The target was a DUF3848 domain-containing protein from Eubacteriales, and the sequence used may represent a single domain of it.

Target sequence: MEKKDINMELSEKLEANYISFMKEWIKLEPLQLIEKAEEIAATKLVYEELKNGGYDAEHLEYLLRFKNPLEVARDKWIEENGSKMVHDEDMDHALWSIADKQDAELDYELDEACLPPEQGVRMC

Its binding site was a largely helical surface, against which a 63-residue minibinder laid two helices joined by a loop.

Starting binder sequence: LSPEIQALLNKFESYVLSYEEYMKRRKARRAANGEPPEEDDESSADLRFILQIIKEKFAKLEQ

One side of the target site was mostly hydrophobic, comprising Met22, Trp25, Ile26, Pro30, Leu31, Leu33, Ile34, Ala37 and Ile40. The other was more polar, with Lys44, Glu48, Glu49 and Asn52, and was bordered by a loop carrying Met85 and Val86. Each variant below was made from, and compared with, the best design at that point, termed the baseline. All structures, and all verdicts on whether a swap strengthened, weakened or maintained binding, were computed rather than measured.

## Variant 1: S18D

The predicted interface after S18D was about as stable as before. Ser18, on the binder's first helix, had only grazed target Met85, whereas aspartate rested against both Met85 and Val86. Binder Ile50 also reached target Ile40. These added contacts brought no evident advantage, and the starting design remained the baseline.

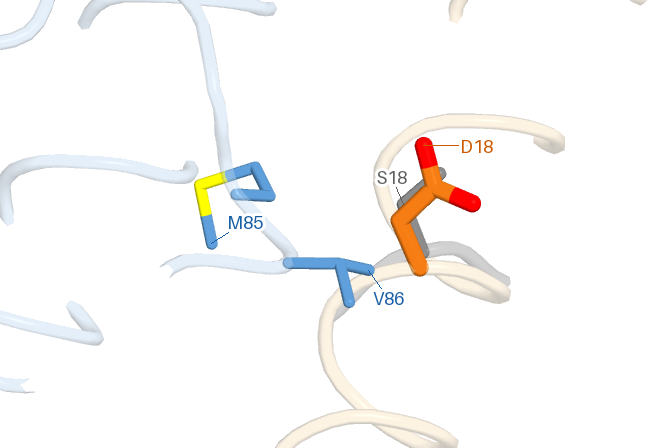
S18D beside target Met85 and Val86, with the old side chain in gray, the new one in orange and the target's residues in blue. Only one of the repeated predictions is pictured each time, with dashes for its possible hydrogen bonds; only those that persist from model to model count as bonds in the text.

## Variant 2: Y15F

Y15F rendered the binder less sticky toward the target in the prediction. Tyr15, on the first helix, had lain against target Ala37 and Glu38, and with phenylalanine the binder could not be placed reliably. Only the hydroxyl had been removed, which suggested that it mattered, although no hydrogen bond had been identified to explain why.

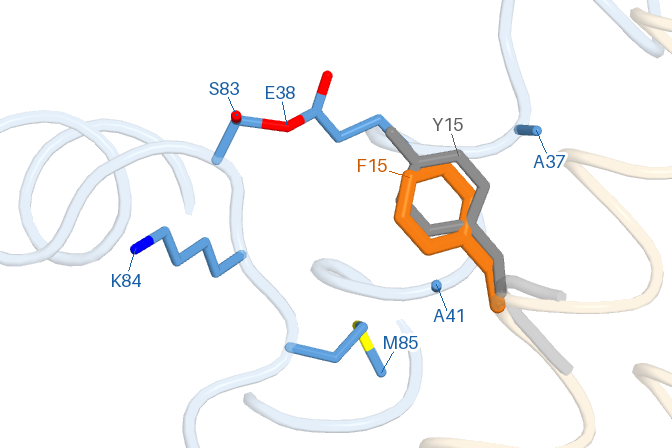
Y15F with target Ala37, Glu38, Ala41 and the loop from Ser83 to Met85.

## Variant 3: D46L

D46L gave a binder expected to be looser than the baseline. Asp46, on the second helix, had hydrogen-bonded to target Tyr18, formed a salt bridge with Lys44 and touched Met22. No dependable bound structure emerged with leucine, probably because this side chain, though similar in size, can make neither polar interaction.

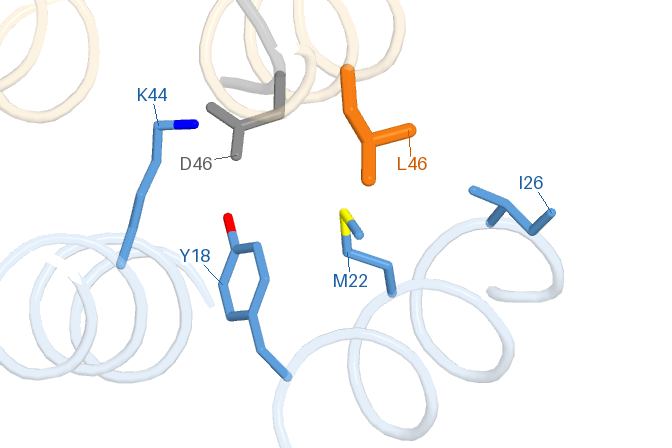
D46L among target Tyr18, Met22, Ile26 and Lys44.

## Variant 4: F12I+I54L

After F12I+I54L, the modelled interface was less stable. Binder Phe12 had covered target Ala37 and Ile40 from the first helix, while binder Ile54 met target Leu33 and Ile34 from the second. The variant's placement was uncertain, and the loss of an aromatic ring could not be separated from the altered branching at position 54.

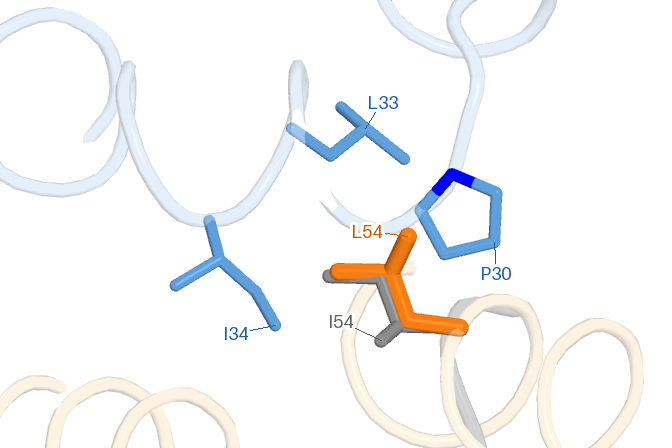
I54L near target Pro30, Leu33 and Ile34, with the variant superimposed on the earlier design's pose.

## Variant 5: I53L

I53L was predicted to make the binder stickier. This second-helix position touched target Ile26 both before and after the swap, but new contacts appeared elsewhere: binder Tyr15, Ile50 and Lys57 reached target Ala41, Ile40 and Leu33, respectively. Moving the side-chain branch away from the backbone may have let the helices settle more closely. I53L was carried into the baseline.

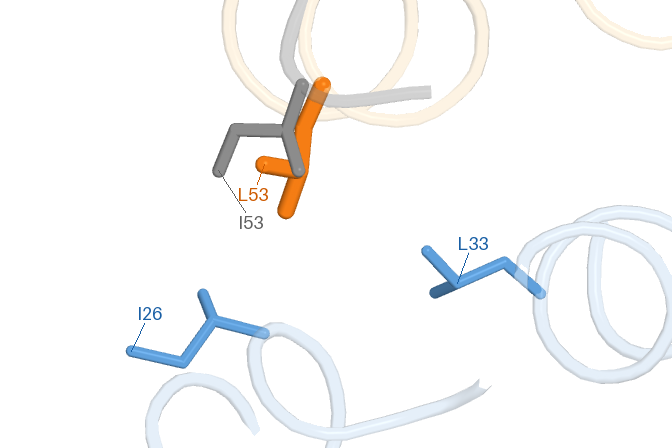
I53L next to target Ile26 and Leu33.

## Variant 6: F58A

With F58A, computed binding was looser than in the new baseline. Phe58, late in the binder's second helix, had spanned target Pro30, Leu31 and Ile34, whereas alanine scarcely reached Pro30. Binder Lys57 also lost target Leu33. A methyl group was presumably too small to cover this hydrophobic patch.

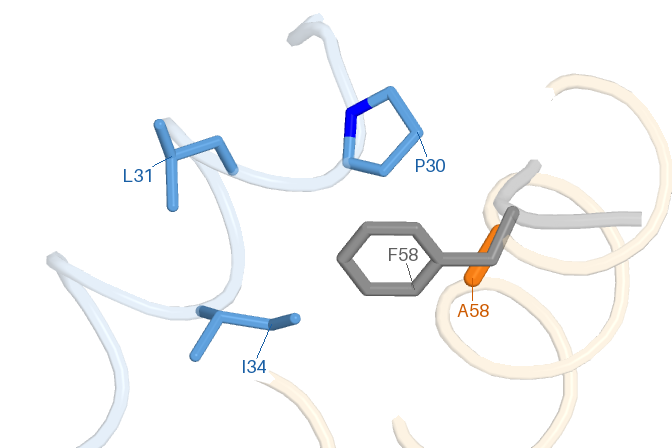
F58A facing target Pro30, Leu31 and Ile34.

## Variant 7: F12W

The interface after F12W was predicted to be less stable. Tryptophan kept the phenylalanine's contacts with target Ala37 and Ile40, added Ile34 and hydrogen-bonded to the Leu33 backbone. Binder Tyr22 also gained target Met85, but binder Leu9 and Ile50 lost target Ile34 and Ile40, respectively. The larger ring may have made its contacts at the expense of neighbouring packing.

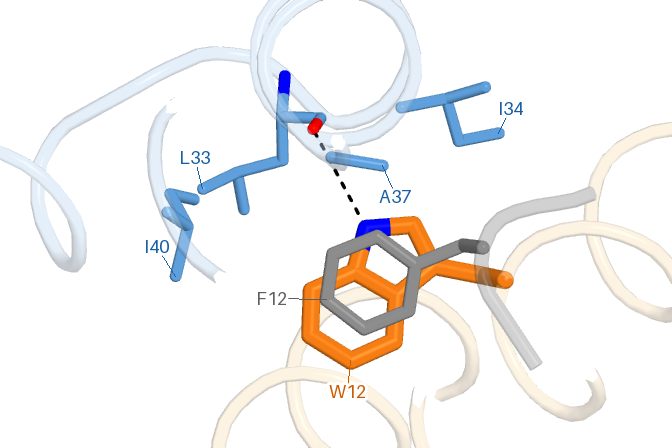
F12W with target Leu33, Ile34, Ala37 and Ile40.

## Variant 8: K57M

K57M left the modelled binder far less sticky. Lys57, on the second helix, had hydrogen-bonded to the backbone of target Ile26 and Leu28 while lying against Pro30 and Leu33. The variant had no trustworthy bound arrangement. Methionine offers a similarly long chain without the amino group, so the backbone hydrogen bonds were the likely loss.

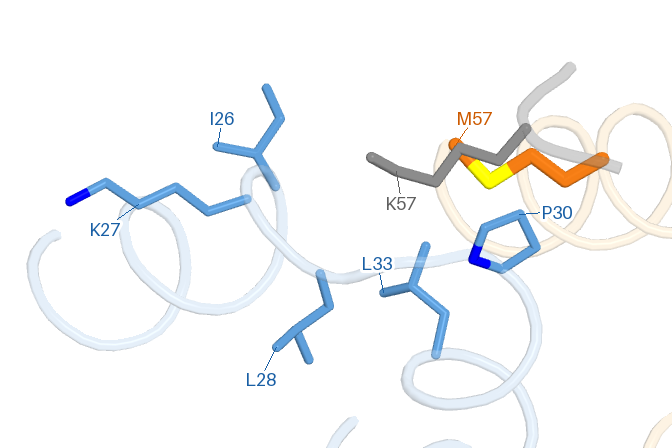
K57M beside target Ile26, Lys27, Leu28, Pro30 and Leu33.

## Variant 9: R26N

R26N produced a binder computed to be much looser than the baseline. Arg26, on the first helix, had formed a salt bridge with target Glu49, and the variant could not be positioned with confidence. Asparagine is short and neutral, and probably lacked both the reach and the charge suited to this acidic part of the site.

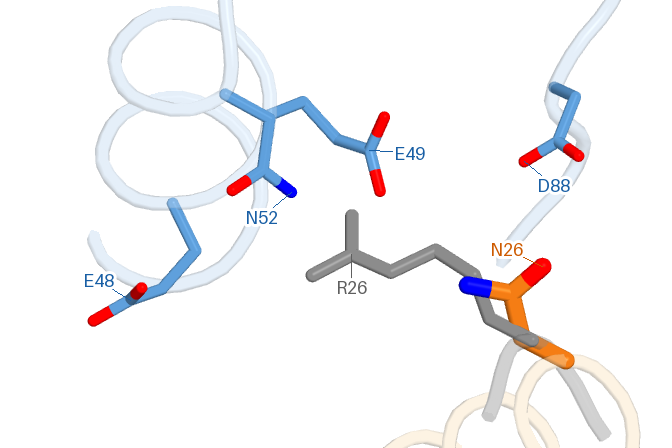
R26N with target Glu48, Glu49, Asn52 and Asp88.

## Variant 10: L8K+I50L

The predicted interface after L8K+I50L was more stable. On the binder's first helix, Lys8 preserved the leucine's contact with target Ile34 and added a salt bridge to Glu35. On the second, Leu50 met target Met22, Trp25 and Ile40, as isoleucine had. Binder Arg26 gained target Asn52, while binder Lys57 lost target Leu33. The salt bridge was an attractive explanation, but neither swap was tested alone. Both entered the baseline alongside I53L.

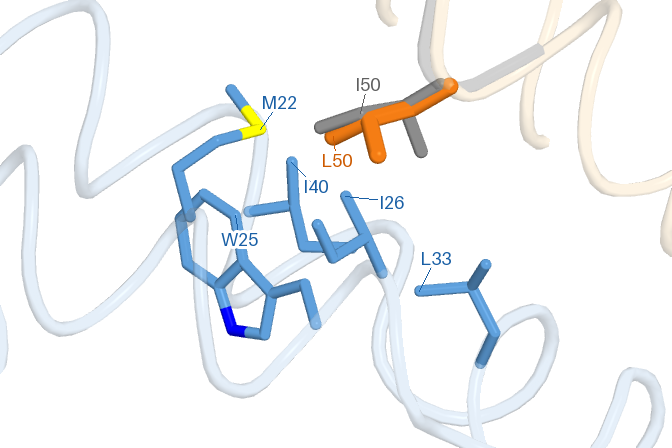
I50L among target Met22, Trp25, Ile26, Leu33 and Ile40.

## Variant 11: R25K+K57L

R25K+K57L rendered the binder far less sticky in the prediction, and its placement was unresolved. Arg25, on the first helix, had merely brushed target Val86 and Asp88, and lysine preserved its charge. Leucine at binder position 57, however, could not reproduce the hydrogen bonds to the target backbone at Ile26 and Leu28. Given K57M, this was the likelier cause, though R25K could have contributed.

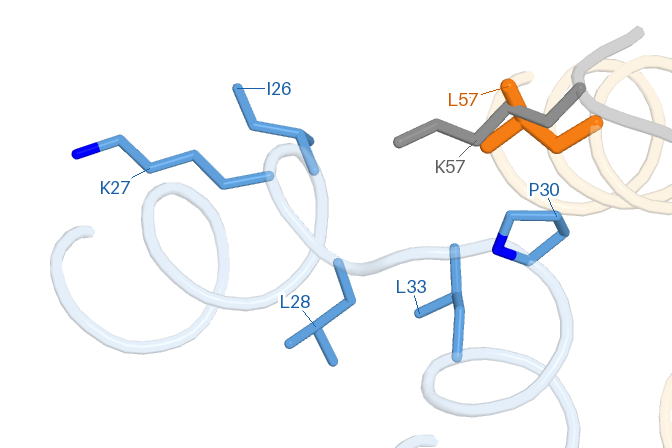
K57L near target Ile26, Leu28 and Pro30, with the variant superimposed on the earlier design's pose.

## Variant 12: S18D+F58V

The binder carrying S18D+F58V was expected to be much looser than the baseline. Position 18 stayed in contact with target Met85. Valine at position 58 only skimmed target Pro30, where phenylalanine had covered Pro30 and Leu31, and binder Leu9 lost target Ile34. Because S18D alone had earlier been neutral, suspicion fell mainly on the missing ring.

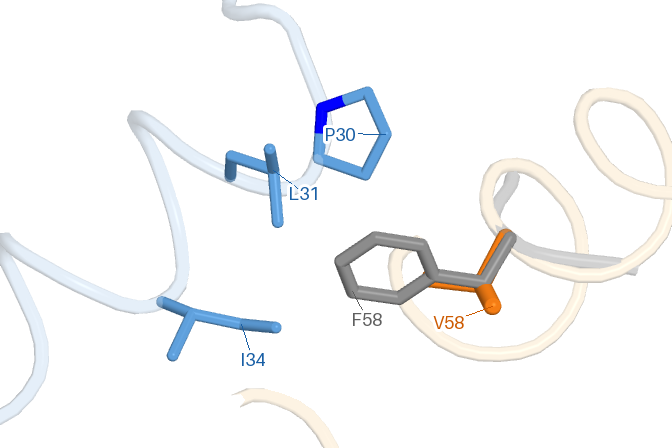
F58V facing target Pro30, Leu31 and Ile34.

## Variant 13: E38D+F58V

After E38D+F58V, the computed interface was far less stable. Binder loop position 38 hardly reached target Asn52 with either acid, and binder Val58 made only glancing contact with target Pro30 and Ile34. Binder Arg26 lost target Asn52, and binder Lys57 its hydrogen bond to target Ile26. A second large decline involving F58V strengthened the case against valine without isolating it.

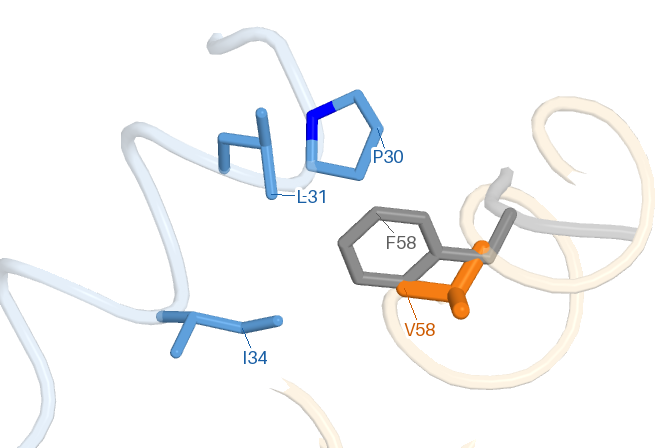
F58V alongside target Pro30, Leu31 and Ile34.

## Variant 14: K8F+F58W

K8F+F58W was predicted to leave the binder much less sticky. Phenylalanine at position 8 retained target Ile34 but gave up the Glu35 salt bridge, while tryptophan at position 58 still covered target Pro30 and Leu31. Binder Leu9 and Phe12 lost target Ile34 and Ile40, respectively. The missing charge, crowding by the bulkier side chains, or both could have been responsible.

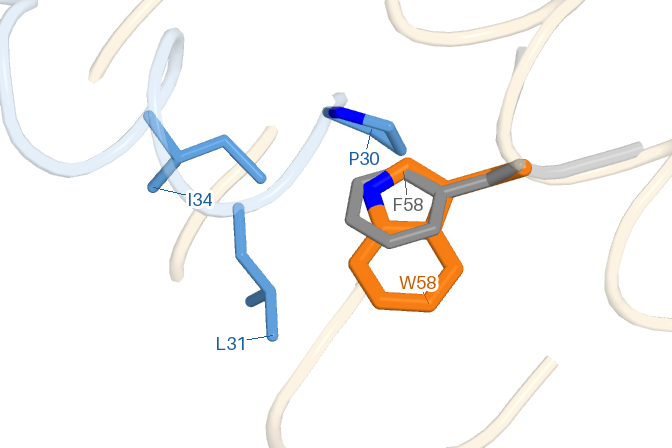
F58W with target Pro30, Leu31 and Ile34.

## Variant 15: Y19H+E38Y

Y19H+E38Y gave looser modelled binding than the baseline. Tyr19, on the binder's first helix, had contacted target Lys44, Leu45 and Glu48, whereas the smaller histidine met Leu45 and Met85. In the binder loop, Tyr38 settled against target Asn52, while binder Arg26 lost both that residue and its hydrogen bond to the target Glu48 backbone. The new tyrosine may have displaced the arginine, but either swap could have carried the cost.

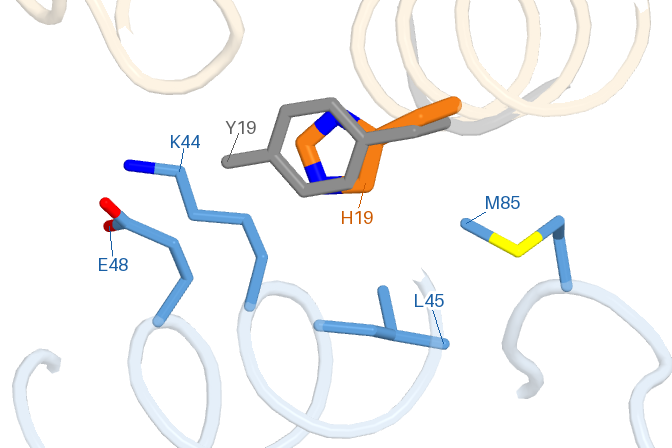
Y19H among target Lys44, Leu45, Glu48 and Met85.

## Variant 16: R30P

The interface after R30P was computed to be less stable. Arg30, late in the binder's first helix, had hydrogen-bonded to target Asn52, whereas proline made no persistent contact. Proline also lacks a backbone amide hydrogen and may have disturbed the helix. New contacts from binder Phe12 and Tyr22 to target Ile34 and Met85, respectively, did not compensate.

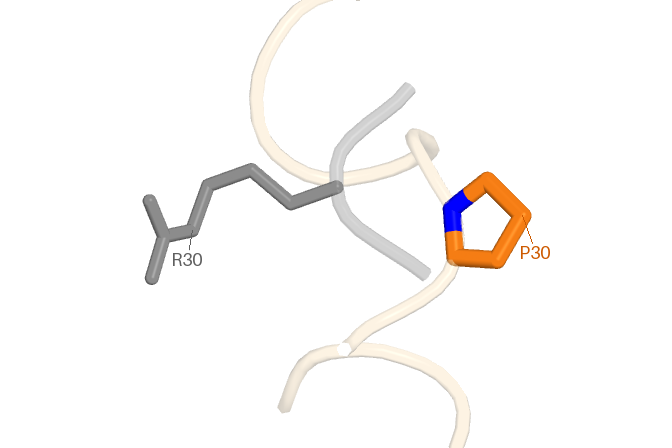
R30P with the old binder superimposed on the new pose and no target residue near enough to be drawn.

## Variant 17: I54A

I54A made the binder stickier in the prediction. Alanine on the second helix kept target Leu33 but relinquished Ile34, which binder Phe12 and Phe58 then both contacted, although Phe12 lost target Ile40. The smaller side chain plausibly left room for the two rings to close around target Ile34. I54A was added to the baseline.

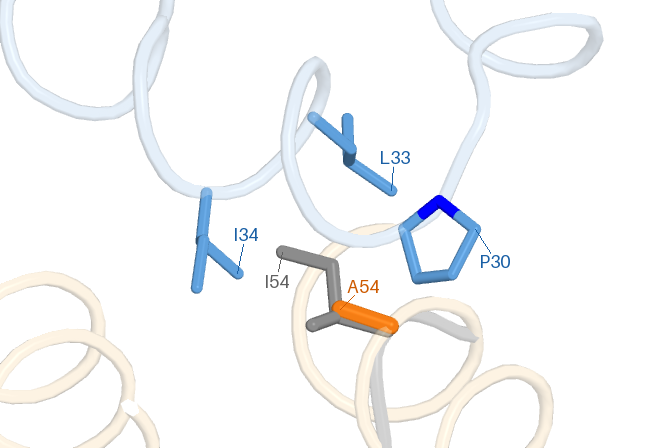
I54A next to target Pro30, Leu33 and Ile34.

## Variant 18: K8N

With K8N, the binder was expected to be looser than the updated baseline. Asparagine still touched target Ile34 but no longer engaged Glu35, and binder Leu9 and Tyr15 lost target Ile34 and Ala41, respectively. This single swap supported a role for the length and charge of lysine, although it left the contribution of I50L unknown.

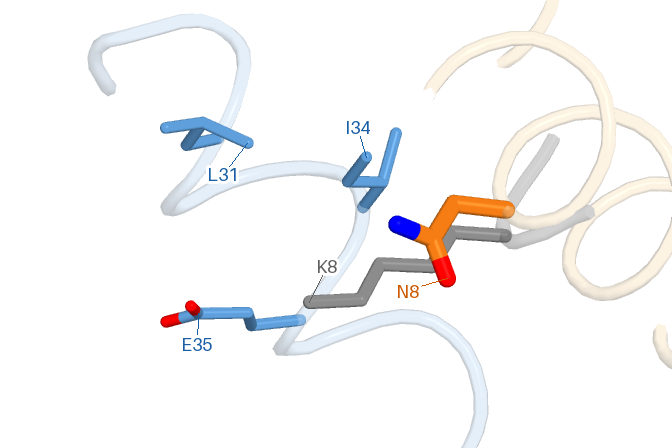
K8N beside target Leu31, Ile34 and Glu35.

## Variant 19: S18D

When S18D was made on this later baseline, the predicted interface was again about as stable as before. Binder Ser18 had rested on target Met85, whereas aspartate only grazed Val86. The contacts shifted differently from those in the first test, suggesting that neither residue gained much from the target loop. Serine was retained.

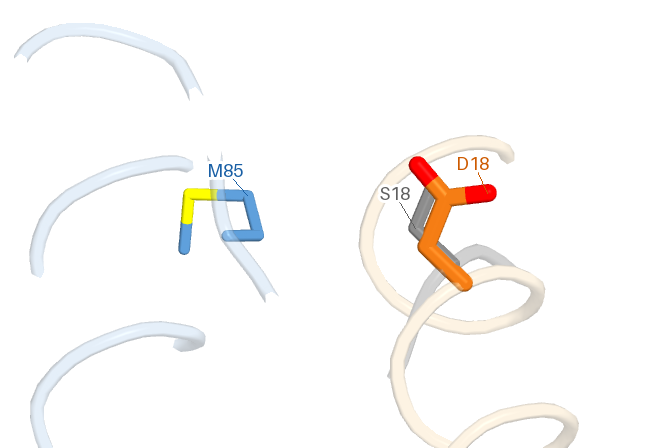
S18D next to target Met85.

## The best design and the preferences of the site

The best design carried L8K+I50L+I53L+I54A. It was predicted to bind far better than the starting design, and its interface was modelled with confidence.

Final binder sequence: LSPEIQAKLNKFESYVLSYEEYMKRRKARRAANGEPPEEDDESSADLRFLLQLAKEKFAKLEQ

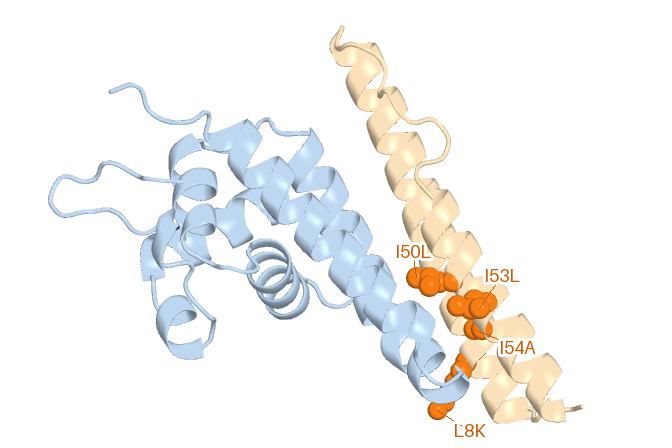
The whole final complex, with the target in pale blue, the binder in pale orange and the side chains of L8K+I50L+I53L+I54A as orange spheres.

Over the target's hydrophobic surface, the predictions favored side chains of closely matched size. In the binder these were phenylalanine at positions 12 and 58, flanking target Ile34, a small alanine at 54, and leucine at 53 against target Ile26. Binder Leu50 lay on target Met22, Trp25 and Ile40, though its separate benefit was untested. Tyrosine was preferred to phenylalanine at binder position 15, and binder Tyr19 and Tyr22 extended the interface over target Leu45.

Around this core, the predictions favored specific polar partners: binder Lys57 for the target backbone at Ile26 and Leu28, binder Arg26 for target Glu49, binder Asp46 for target Tyr18 and Lys44, binder Lys8 for target Glu35, and binder Arg30 for target Asn52. Binder position 18 accepted serine or aspartate. Among single swaps, the predictions weighed most heavily against removing the basic side chain at binder position 26 or 57. They also disfavored leucine at 46, asparagine at 8, proline at 30, tryptophan at 12 and a small residue in place of the ring at 58.